# Shaping a nanobody against an HPr phosphocarrier protein

The target is an HPr family phosphocarrier protein from Bacillaceae: MMEQEITVTIKDGLHARPAADLVKKLGTVSSAVQLYSGQKEYNPKSIISLMSGTIKEGETIRVVVTGSDEEETMAWLNDFFAGKTL

Our starting binder is a nanobody, numbered straight along its sequence: QVQLQESGGGLVQAGGSLRLSCAASGTLFGVLFMGWYRQAPGKEREFVAAITGDGEIEYADSVKGRFTISRDNAKNTVYLQMNSLKPEDTAVYYCAVWIDDEEYNDVYQYWGQGTQVTVSS

The predicted pose of the binder on its target:
Amino acid sequence: MMEQEITVTIKDGLHARPAADLVKKLGTVSSAVQLYSGQKEYNPKSIISLMSGTIKEGETIRVVVTGSDEEETMAWLNDFFAGKTL
Amino acid sequence: QVQLQESGGGLVQAGGSLRLSCAASGTLFGVLFMGWYRQAPGKEREFVAAITGDGEIEYADSVKGRFTISRDNAKNTVYLQMNSLKPEDTAVYYCAVWIDDEEYNDVYQYWGQGTQVTVSS
């Protein structure tokens, strides 16, 4: 299990396009992933979970990754929330 | 290329019920979800409920247990059954559809014109 706080630097936050990209990528990994924004929990493998709230640019979220590929998955998530994976 | 038509809004007393409908037409390939958002005067548009093509459903915490989303795939229509309505549910309710267009590598959001729901105390 890996847990990190990640600051969201995606322009305009986790809106439609990056949310869809996140769901697509995480569909290819074996690890379980949870995102926390304050008290709200998100399943980033579910598009409607991500869209049920608002993750804003500049916000710090808590990211939890558990699985055999958790290191690679967490590394990718750091790049993604930094806006580097497009 | 996608059009959404909401219906079923109106004025209702607290504790009452309304059923909203949203009929979708046009090019409905690559649909991620269909759902409902609402916007009260002076507030940001907020998520209410959504349903995916495979039947996954999500509700905002404020409406859980009171609202039920459903879909009729044959008619490309989603419904929002709103029970136990409260004055704080007063808003313009928007139908939304999100489409993943893999040809253009983009996600498109389509919105209806909105239907007013007013709940009096």

Every structure and outcome here is computed from a predicted interface, and none is measured.

## The CDR loops and the target's helices

We begin in CDR3 with p.Glu102Pro and p.Asp106Asn. The binder's Glu102 just brushes target Lys24, and its Asp106 brushes target Arg17. Together, the changes are expected to weaken binding, so the starting sequence remains our working design. No reliable pose emerges, and we can only suspect the loss of two negative charges near basic residues, or proline's constraint on the loop.

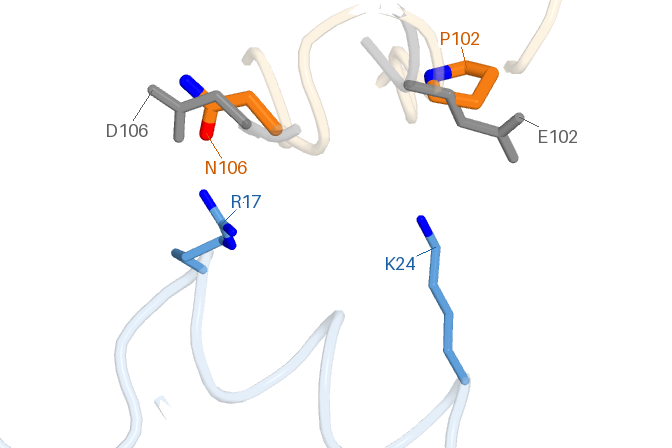
Here are p.Asp106Asn and p.Glu102Pro, old side chains in gray and new in orange, with target Arg17 and Lys24 in blue. Throughout, dashed lines are the polar contacts of just the one model drawn; the discussion ignores those that don't recur across predictions.

Next comes p.Glu58Ser in CDR2, where the glutamate rests against target Ile48 and Ser52. With this change, the modelled complex appears less stable than the working design's. The binder's placement is too uncertain to read contacts, but serine may be too small to cover that surface.

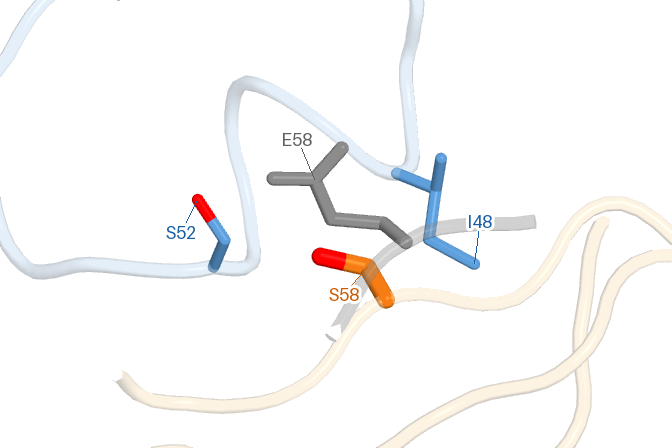
We see p.Glu58Ser beside target Ile48 and Ser52.

Now we pair p.Val31Ala with p.Trp98Leu. Val31, in CDR1, has no consistent target contact, while Trp98, in CDR3, lies against target Ala16 and Met51. The variant brings a predicted affinity gain and becomes the working design. Ala31 remains out of steady contact, Leu98 meets target Ala16 and Ile47, and binder Val107 picks up target Ala20. A smaller hydrophobe may let CDR3 settle better, though either change could contribute.

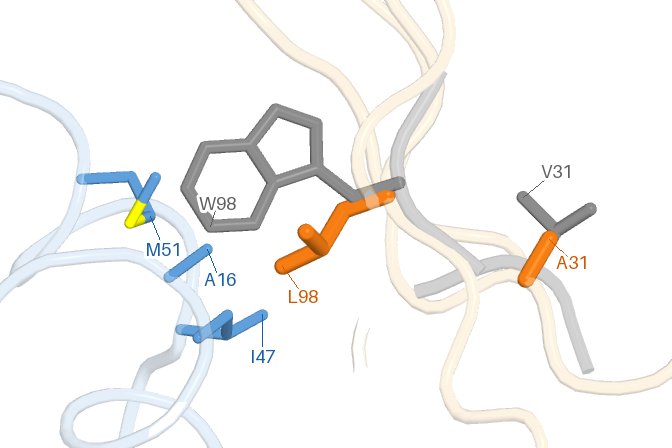
The changes p.Trp98Leu and p.Val31Ala appear with target Ala16, Ile47 and Met51.

Consider p.Asp100Glu with p.Gln109Tyr, both in CDR3. Asp100 forms a salt bridge with target Lys24, and Gln109 grazes target Met51. Predicted affinity is raised, and we carry both forward. Glu100 keeps the bridge, Tyr109 lightly touches target Ala16 and Met51, and binder Asp106 loses a salt bridge to target Arg17. Perhaps the longer acid reaches the lysine more comfortably, or the ring suits its nonpolar neighbours.

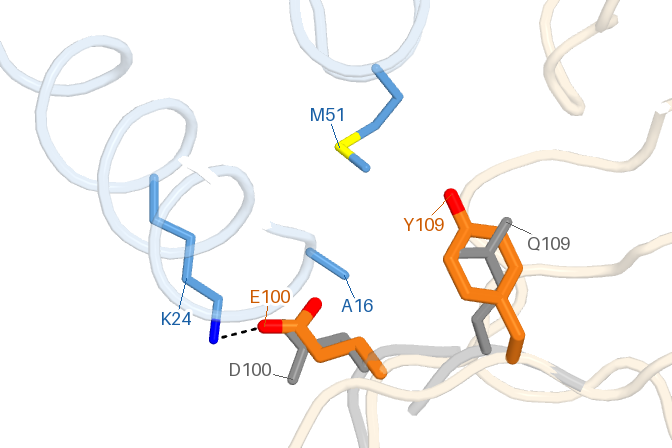
Target Ala16, Lys24 and Met51 accompany p.Asp100Glu and p.Gln109Tyr.

## Around target Ser46, Ile47 and Ile48

Our next variant combines p.Glu56Thr and p.Tyr109Asn. Glu56, in CDR2, hydrogen-bonds to target Ser46 and leans on target Ile48, while Tyr109 skims target Ala16 and Met51. The pair is expected to weaken binding greatly, and we leave it behind. Asn109 sits against target Ala16, but Thr56 holds no steady contact, and binder Leu32 comes away from target Ile47. Threonine is plausibly too short to do glutamate's job.

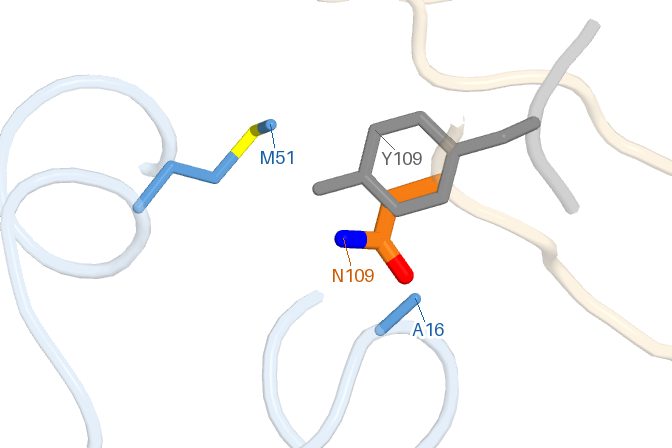
This view shows p.Tyr109Asn with target Ala16 and Met51.

In CDR1, p.Leu32Arg replaces that leucine lying against target Ile47. Carrying it, the predicted complex appears far less stable than the working design's. Arg32 only grazes target Ala20, Val23 and Ile47. New polar contacts form elsewhere, including a salt bridge from binder Glu44 to target Lys56, but binder Glu56 loses its bond to target Ser46. A charge on this nonpolar patch probably shifts the whole binder.

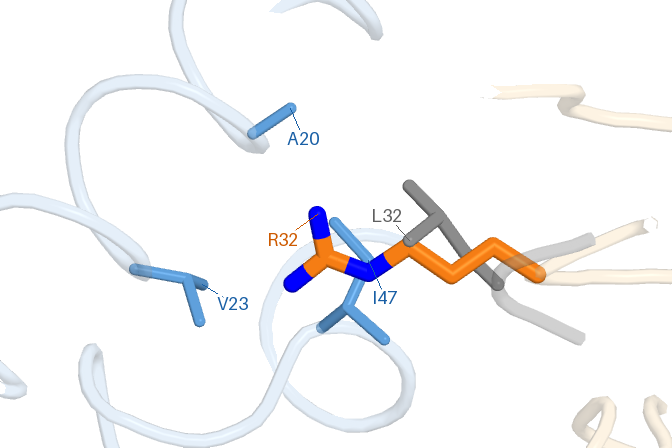
Here p.Leu32Arg appears with target Ala20, Val23 and Ile47.

We return to CDR2 for p.Glu58Leu. The glutamate currently contacts target Ile48, Ser49 and Ser52. The result is a gain in predicted affinity, and this becomes our working design. Leu58 covers target Ile48 and Ser49. In the binder's framework, Tyr37 gains a hydrogen bond to the backbone of target Met51, while Phe47 leaves that methionine. Recalling serine here, we can infer that nonpolar bulk suits the spot beside target Ile48.

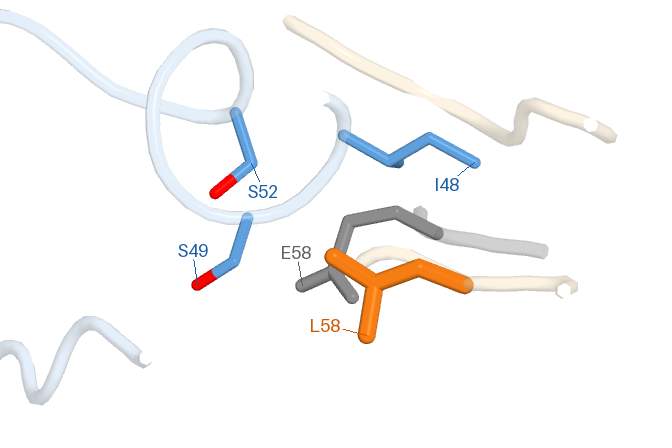
We see p.Glu58Leu with target Ile48, Ser49 and Ser52.

Take p.Glu56Asp together with p.Leu58Asn. Glu56 supplies the hydrogen bond to target Ser46, and Leu58 covers target Ile48 and Ser49. Computed affinity is sharply lowered, so neither change stays. Both new residues touch target Ile48, and Asn58 even hydrogen-bonds to its backbone, but their contacts with the two serines are gone. The new bond seemingly cannot repay a shorter acid and a lost hydrophobe.

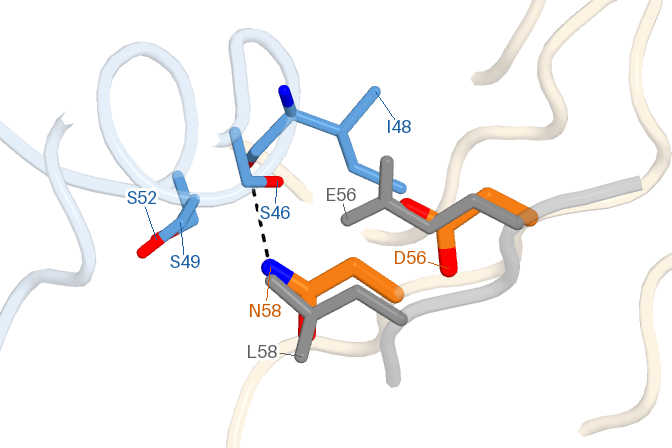
The changes p.Leu58Asn and p.Glu56Asp are shown with target Ser46, Ile48, Ser49 and Ser52.

## The end of CDR3 and the interface rim

Now come p.Val107Asp and p.Tyr109Phe in CDR3. Val107 lies across target Ala16, Arg17 and Ala20, and Tyr109 now rests on target Met51. The pair is expected to leave binding about as it is, and the working design stands. Asp107 barely reaches target Ala16, whereas Phe109 contacts both that alanine and target Met51. Binder Glu102 also gains a salt bridge to target Arg17, so gains and losses may cancel.

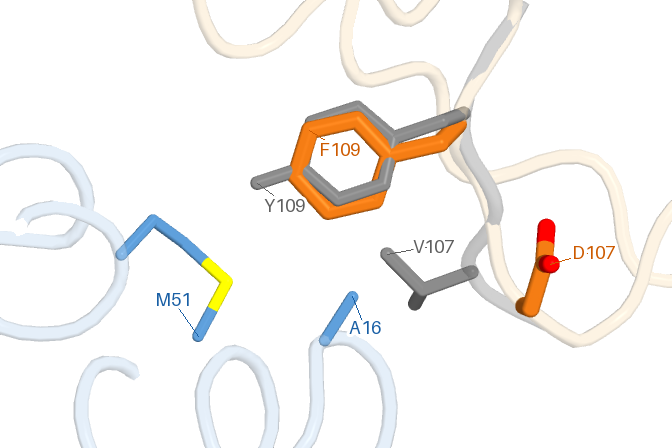
With the old binder laid onto the new pose, p.Val107Asp and p.Tyr109Phe appear beside target Ala16 and Met51.

The next variant has p.Leu32Tyr and p.Val107Tyr. Leu32 contacts target Ile47, and Val107 spans target Ala16, Arg17 and Ala20. With both tyrosines, the modelled complex looks much less stable than the working design's. Tyr32 scarcely touches target Ile47, binder Phe33 loses that residue, and Tyr107 gives up target Ala16. One or both rings may be too bulky for a close fit.

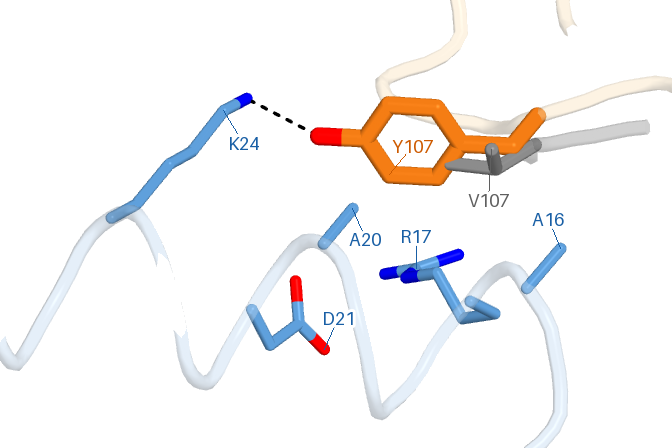
Here is p.Val107Tyr with target Ala16, Arg17, Ala20, Asp21 and Lys24.

We now combine p.Thr52Ser with p.Tyr109Phe. The binder's Thr52, in CDR2, sits against target Ile48, and its Tyr109 against target Met51. The prediction is an affinity gain, and both changes enter the working design. Binder Ser52 only brushes target Ile48, while Phe109 keeps the methionine contact. These contacts don't explain the gain, though dropping a methyl might ease crowding, and dropping a hydroxyl might make the ring easier to bury.

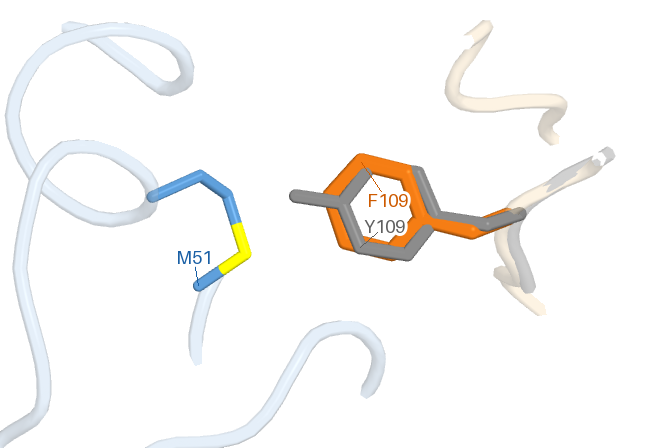
This view shows p.Tyr109Phe beside target Met51.

Consider p.Gly53Ser in CDR2 and p.Tyr104Leu in CDR3, where neither old residue has a lasting target contact. Predicted affinity is neither clearly raised nor lowered, and we keep the working design. The new residues also lack steady contacts, although binder Ser52 settles against target Ile48. These positions probably tolerate the changes because they lie off the contact surface.

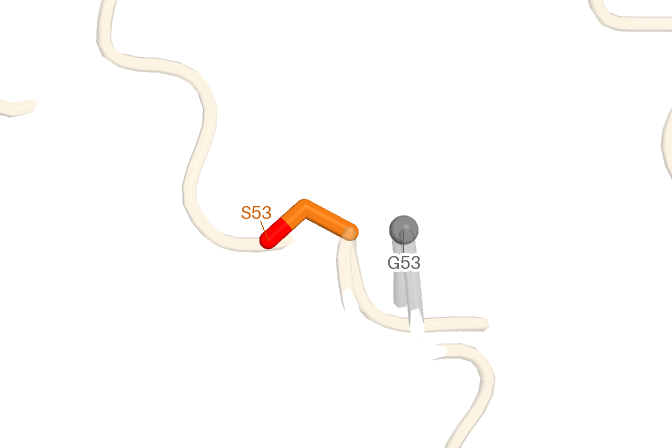
We see p.Gly53Ser, with no target residue near enough to draw.

## Around target Ile47, Ile48 and Met51

Next are p.Phe33Tyr and p.Leu58Ile. Phe33, in CDR1, nestles against target Ile47, Ile48 and Met51, while Leu58 covers target Ile48 and Ser49. These changes are expected to weaken binding severely, and we drop them. Tyr33 loses target Ile47, Ile58 loses target Ser49, and binder Asn105 loses its backbone hydrogen bond with target Arg17. An added hydroxyl or an earlier branch in the side chain could each upset a snug fit.

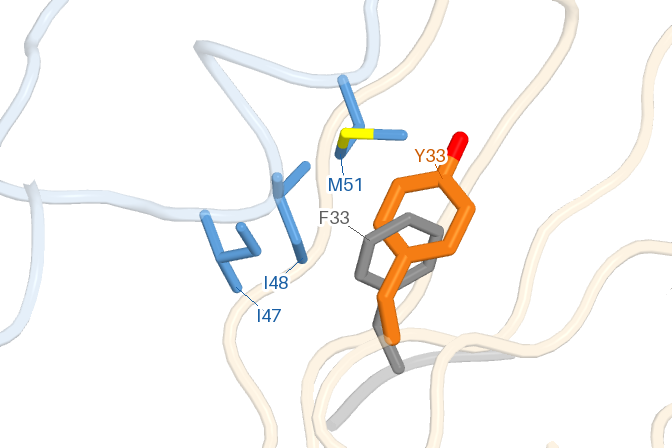
Target Ile47, Ile48 and Met51 are drawn with p.Phe33Tyr.

Then we have p.Glu56Met and p.Leu98Trp. Glu56 bonds to target Ser46 and touches target Ile48, and Leu98 rests on target Ile47. Carrying both, the computed complex appears far less stable than the working design's. Trp98 reaches target Ala16, Ile47 and Met51, but Met56 lacks the hydrogen bond, and binder Leu32, Phe47 and Leu58 each lose a contact. The missing bond may matter, and the large ring may displace its neighbours.

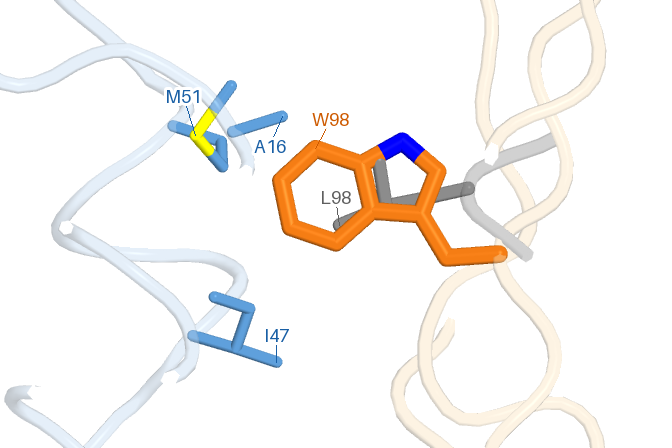
Here is p.Leu98Trp with target Ala16, Ile47 and Met51.

Another variant joins p.Phe33Trp and p.Ser52Lys. Phe33 contacts target Ile47, Ile48 and Met51, while binder Ser52 just skims target Ile48. We get a large loss of predicted affinity and keep neither. Lys52 now lies against target Ile48, and Trp33 retains only target Ile47 and Met51. Binder Leu32, Phe47 and Leu58 again lose contacts, suggesting that extra bulk wedges the surfaces apart.

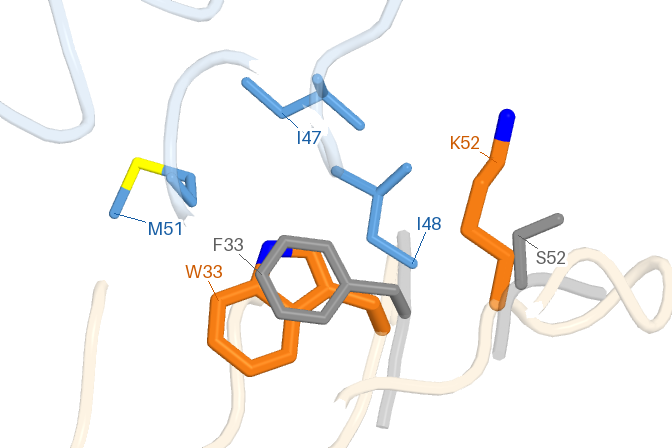
The changes p.Phe33Trp and p.Ser52Lys appear with target Ile47, Ile48 and Met51.

Take p.Ser52Ile with p.Asp106Glu. Binder Ser52 and Asp106 make only glancing contact with target Ile48 and Arg17, respectively. Relative to the working design, predicted affinity is greatly lowered. There is no trustworthy pose to inspect. Crowding at binder position 52 would fit the serine and lysine variants, but that position has never changed alone.

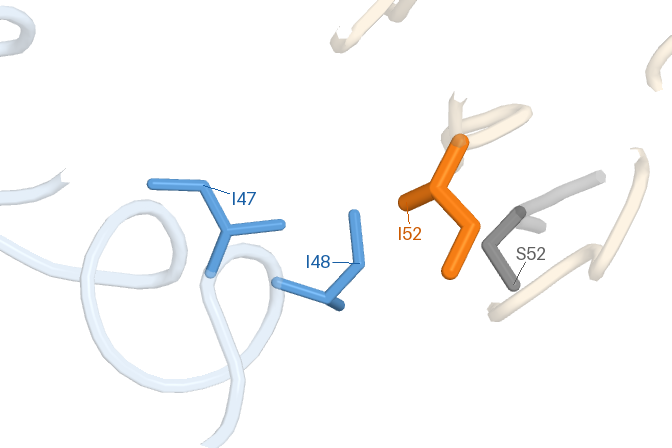
We see p.Ser52Ile with target Ile47 and Ile48.

Now p.Phe33Trp comes by itself, replacing the ring that contacts target Ile47, Ile48 and Met51. It is expected to weaken binding greatly, so phenylalanine stays. Trp33 misses target Ile47, and binder Leu32, Phe47 and Leu58 lose target Ile47, Ile48 and Ser49, respectively. Tryptophan alone is thus enough for a large predicted loss, probably because it outgrows the space.

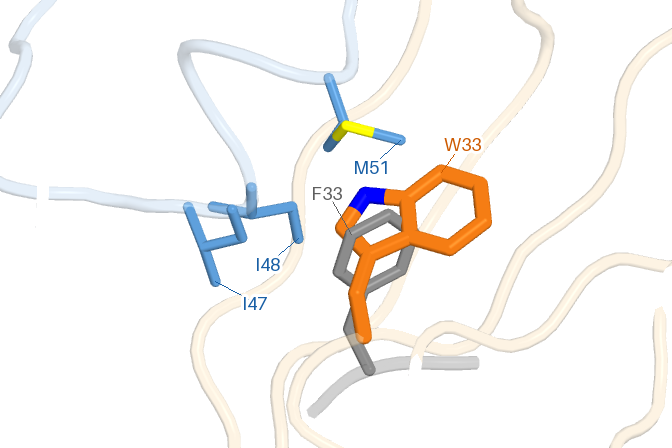
The single change p.Phe33Trp is shown with target Ile47, Ile48 and Met51.

Elsewhere in CDR1, p.Phe29Ser replaces a residue with no steady target contact. With serine, the modelled complex appears far less stable than the working design's. Ser29 has no steady contact either, yet binder Leu32, Phe47 and Leu58 lose those same partners. Direct contacts at position 29 cannot explain this, but Phe29 may brace the loop from within.

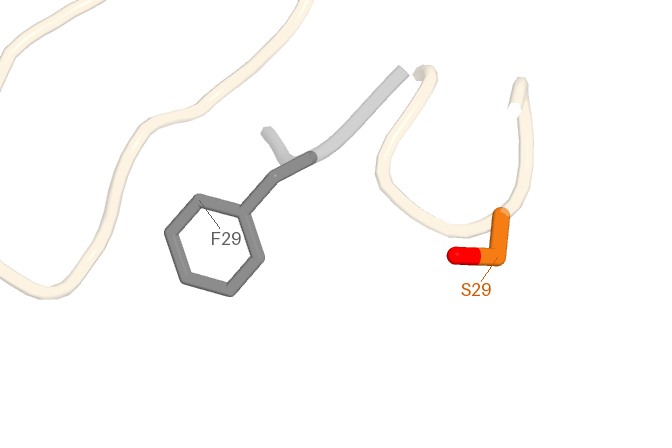
Here is p.Phe29Ser, with the old binder laid onto the new pose and no target residue near enough to draw.

## The whole interface

The best design carries p.Val31Ala, p.Thr52Ser, p.Glu58Leu, p.Trp98Leu, p.Asp100Glu and p.Gln109Phe. It is predicted to bind far better than the start, with a confidently modelled interface.

Its sequence is: QVQLQESGGGLVQAGGSLRLSCAASGTLFGALFMGWYRQAPGKEREFVAAISGDGEILYADSVKGRFTISRDNAKNTVYLQMNSLKPEDTAVYYCAVLIEDEEYNDVYFYWGQGTQVTVSS

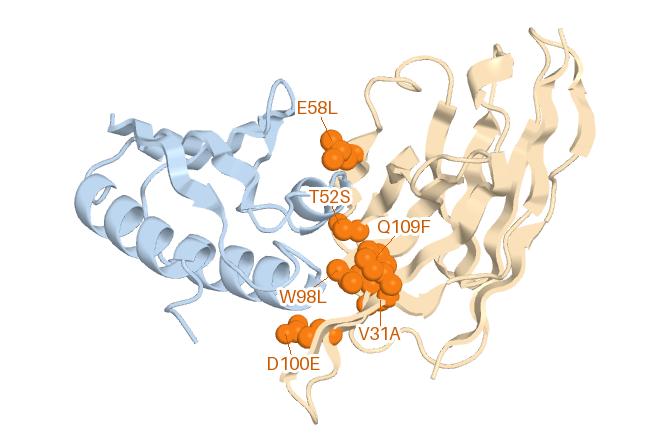
The final complex shows the target in pale blue and the binder in pale orange, with side chains that differ from the start as orange spheres.

So what does this target want? The predictions favor a closely fitted nonpolar cover over its Ile47, Ile48 and Met51. The binder supplies this with leucines at 32, 58 and 98, phenylalanines at 33, 47 and 109, and the small Ala50, with Ser52 alongside. Single changes support Leu32, Phe33 and Leu58 most directly. Binder Val107 extends the cover to target Ala16, Arg17 and Ala20.

Around that patch, the favored design has polar groups with enough reach: binder Glu56 to target Ser46, binder Glu100 to target Lys24, and binder Tyr37 to the backbone of target Met51. A backbone hydrogen bond also links binder Asn105 with target Arg17.

On the binder, the predictions argue against arginine at 32, a larger ring at 33, serine at 58, and stripping the ring from 29. Paired changes also caution against bulk at 52 or 98 and against replacing Glu56. Finally, a salt bridge from binder Asp106 to target Arg17 appears in several variants with large predicted losses, so the predictions favor preserving the nonpolar fit over adding polar contacts at its expense.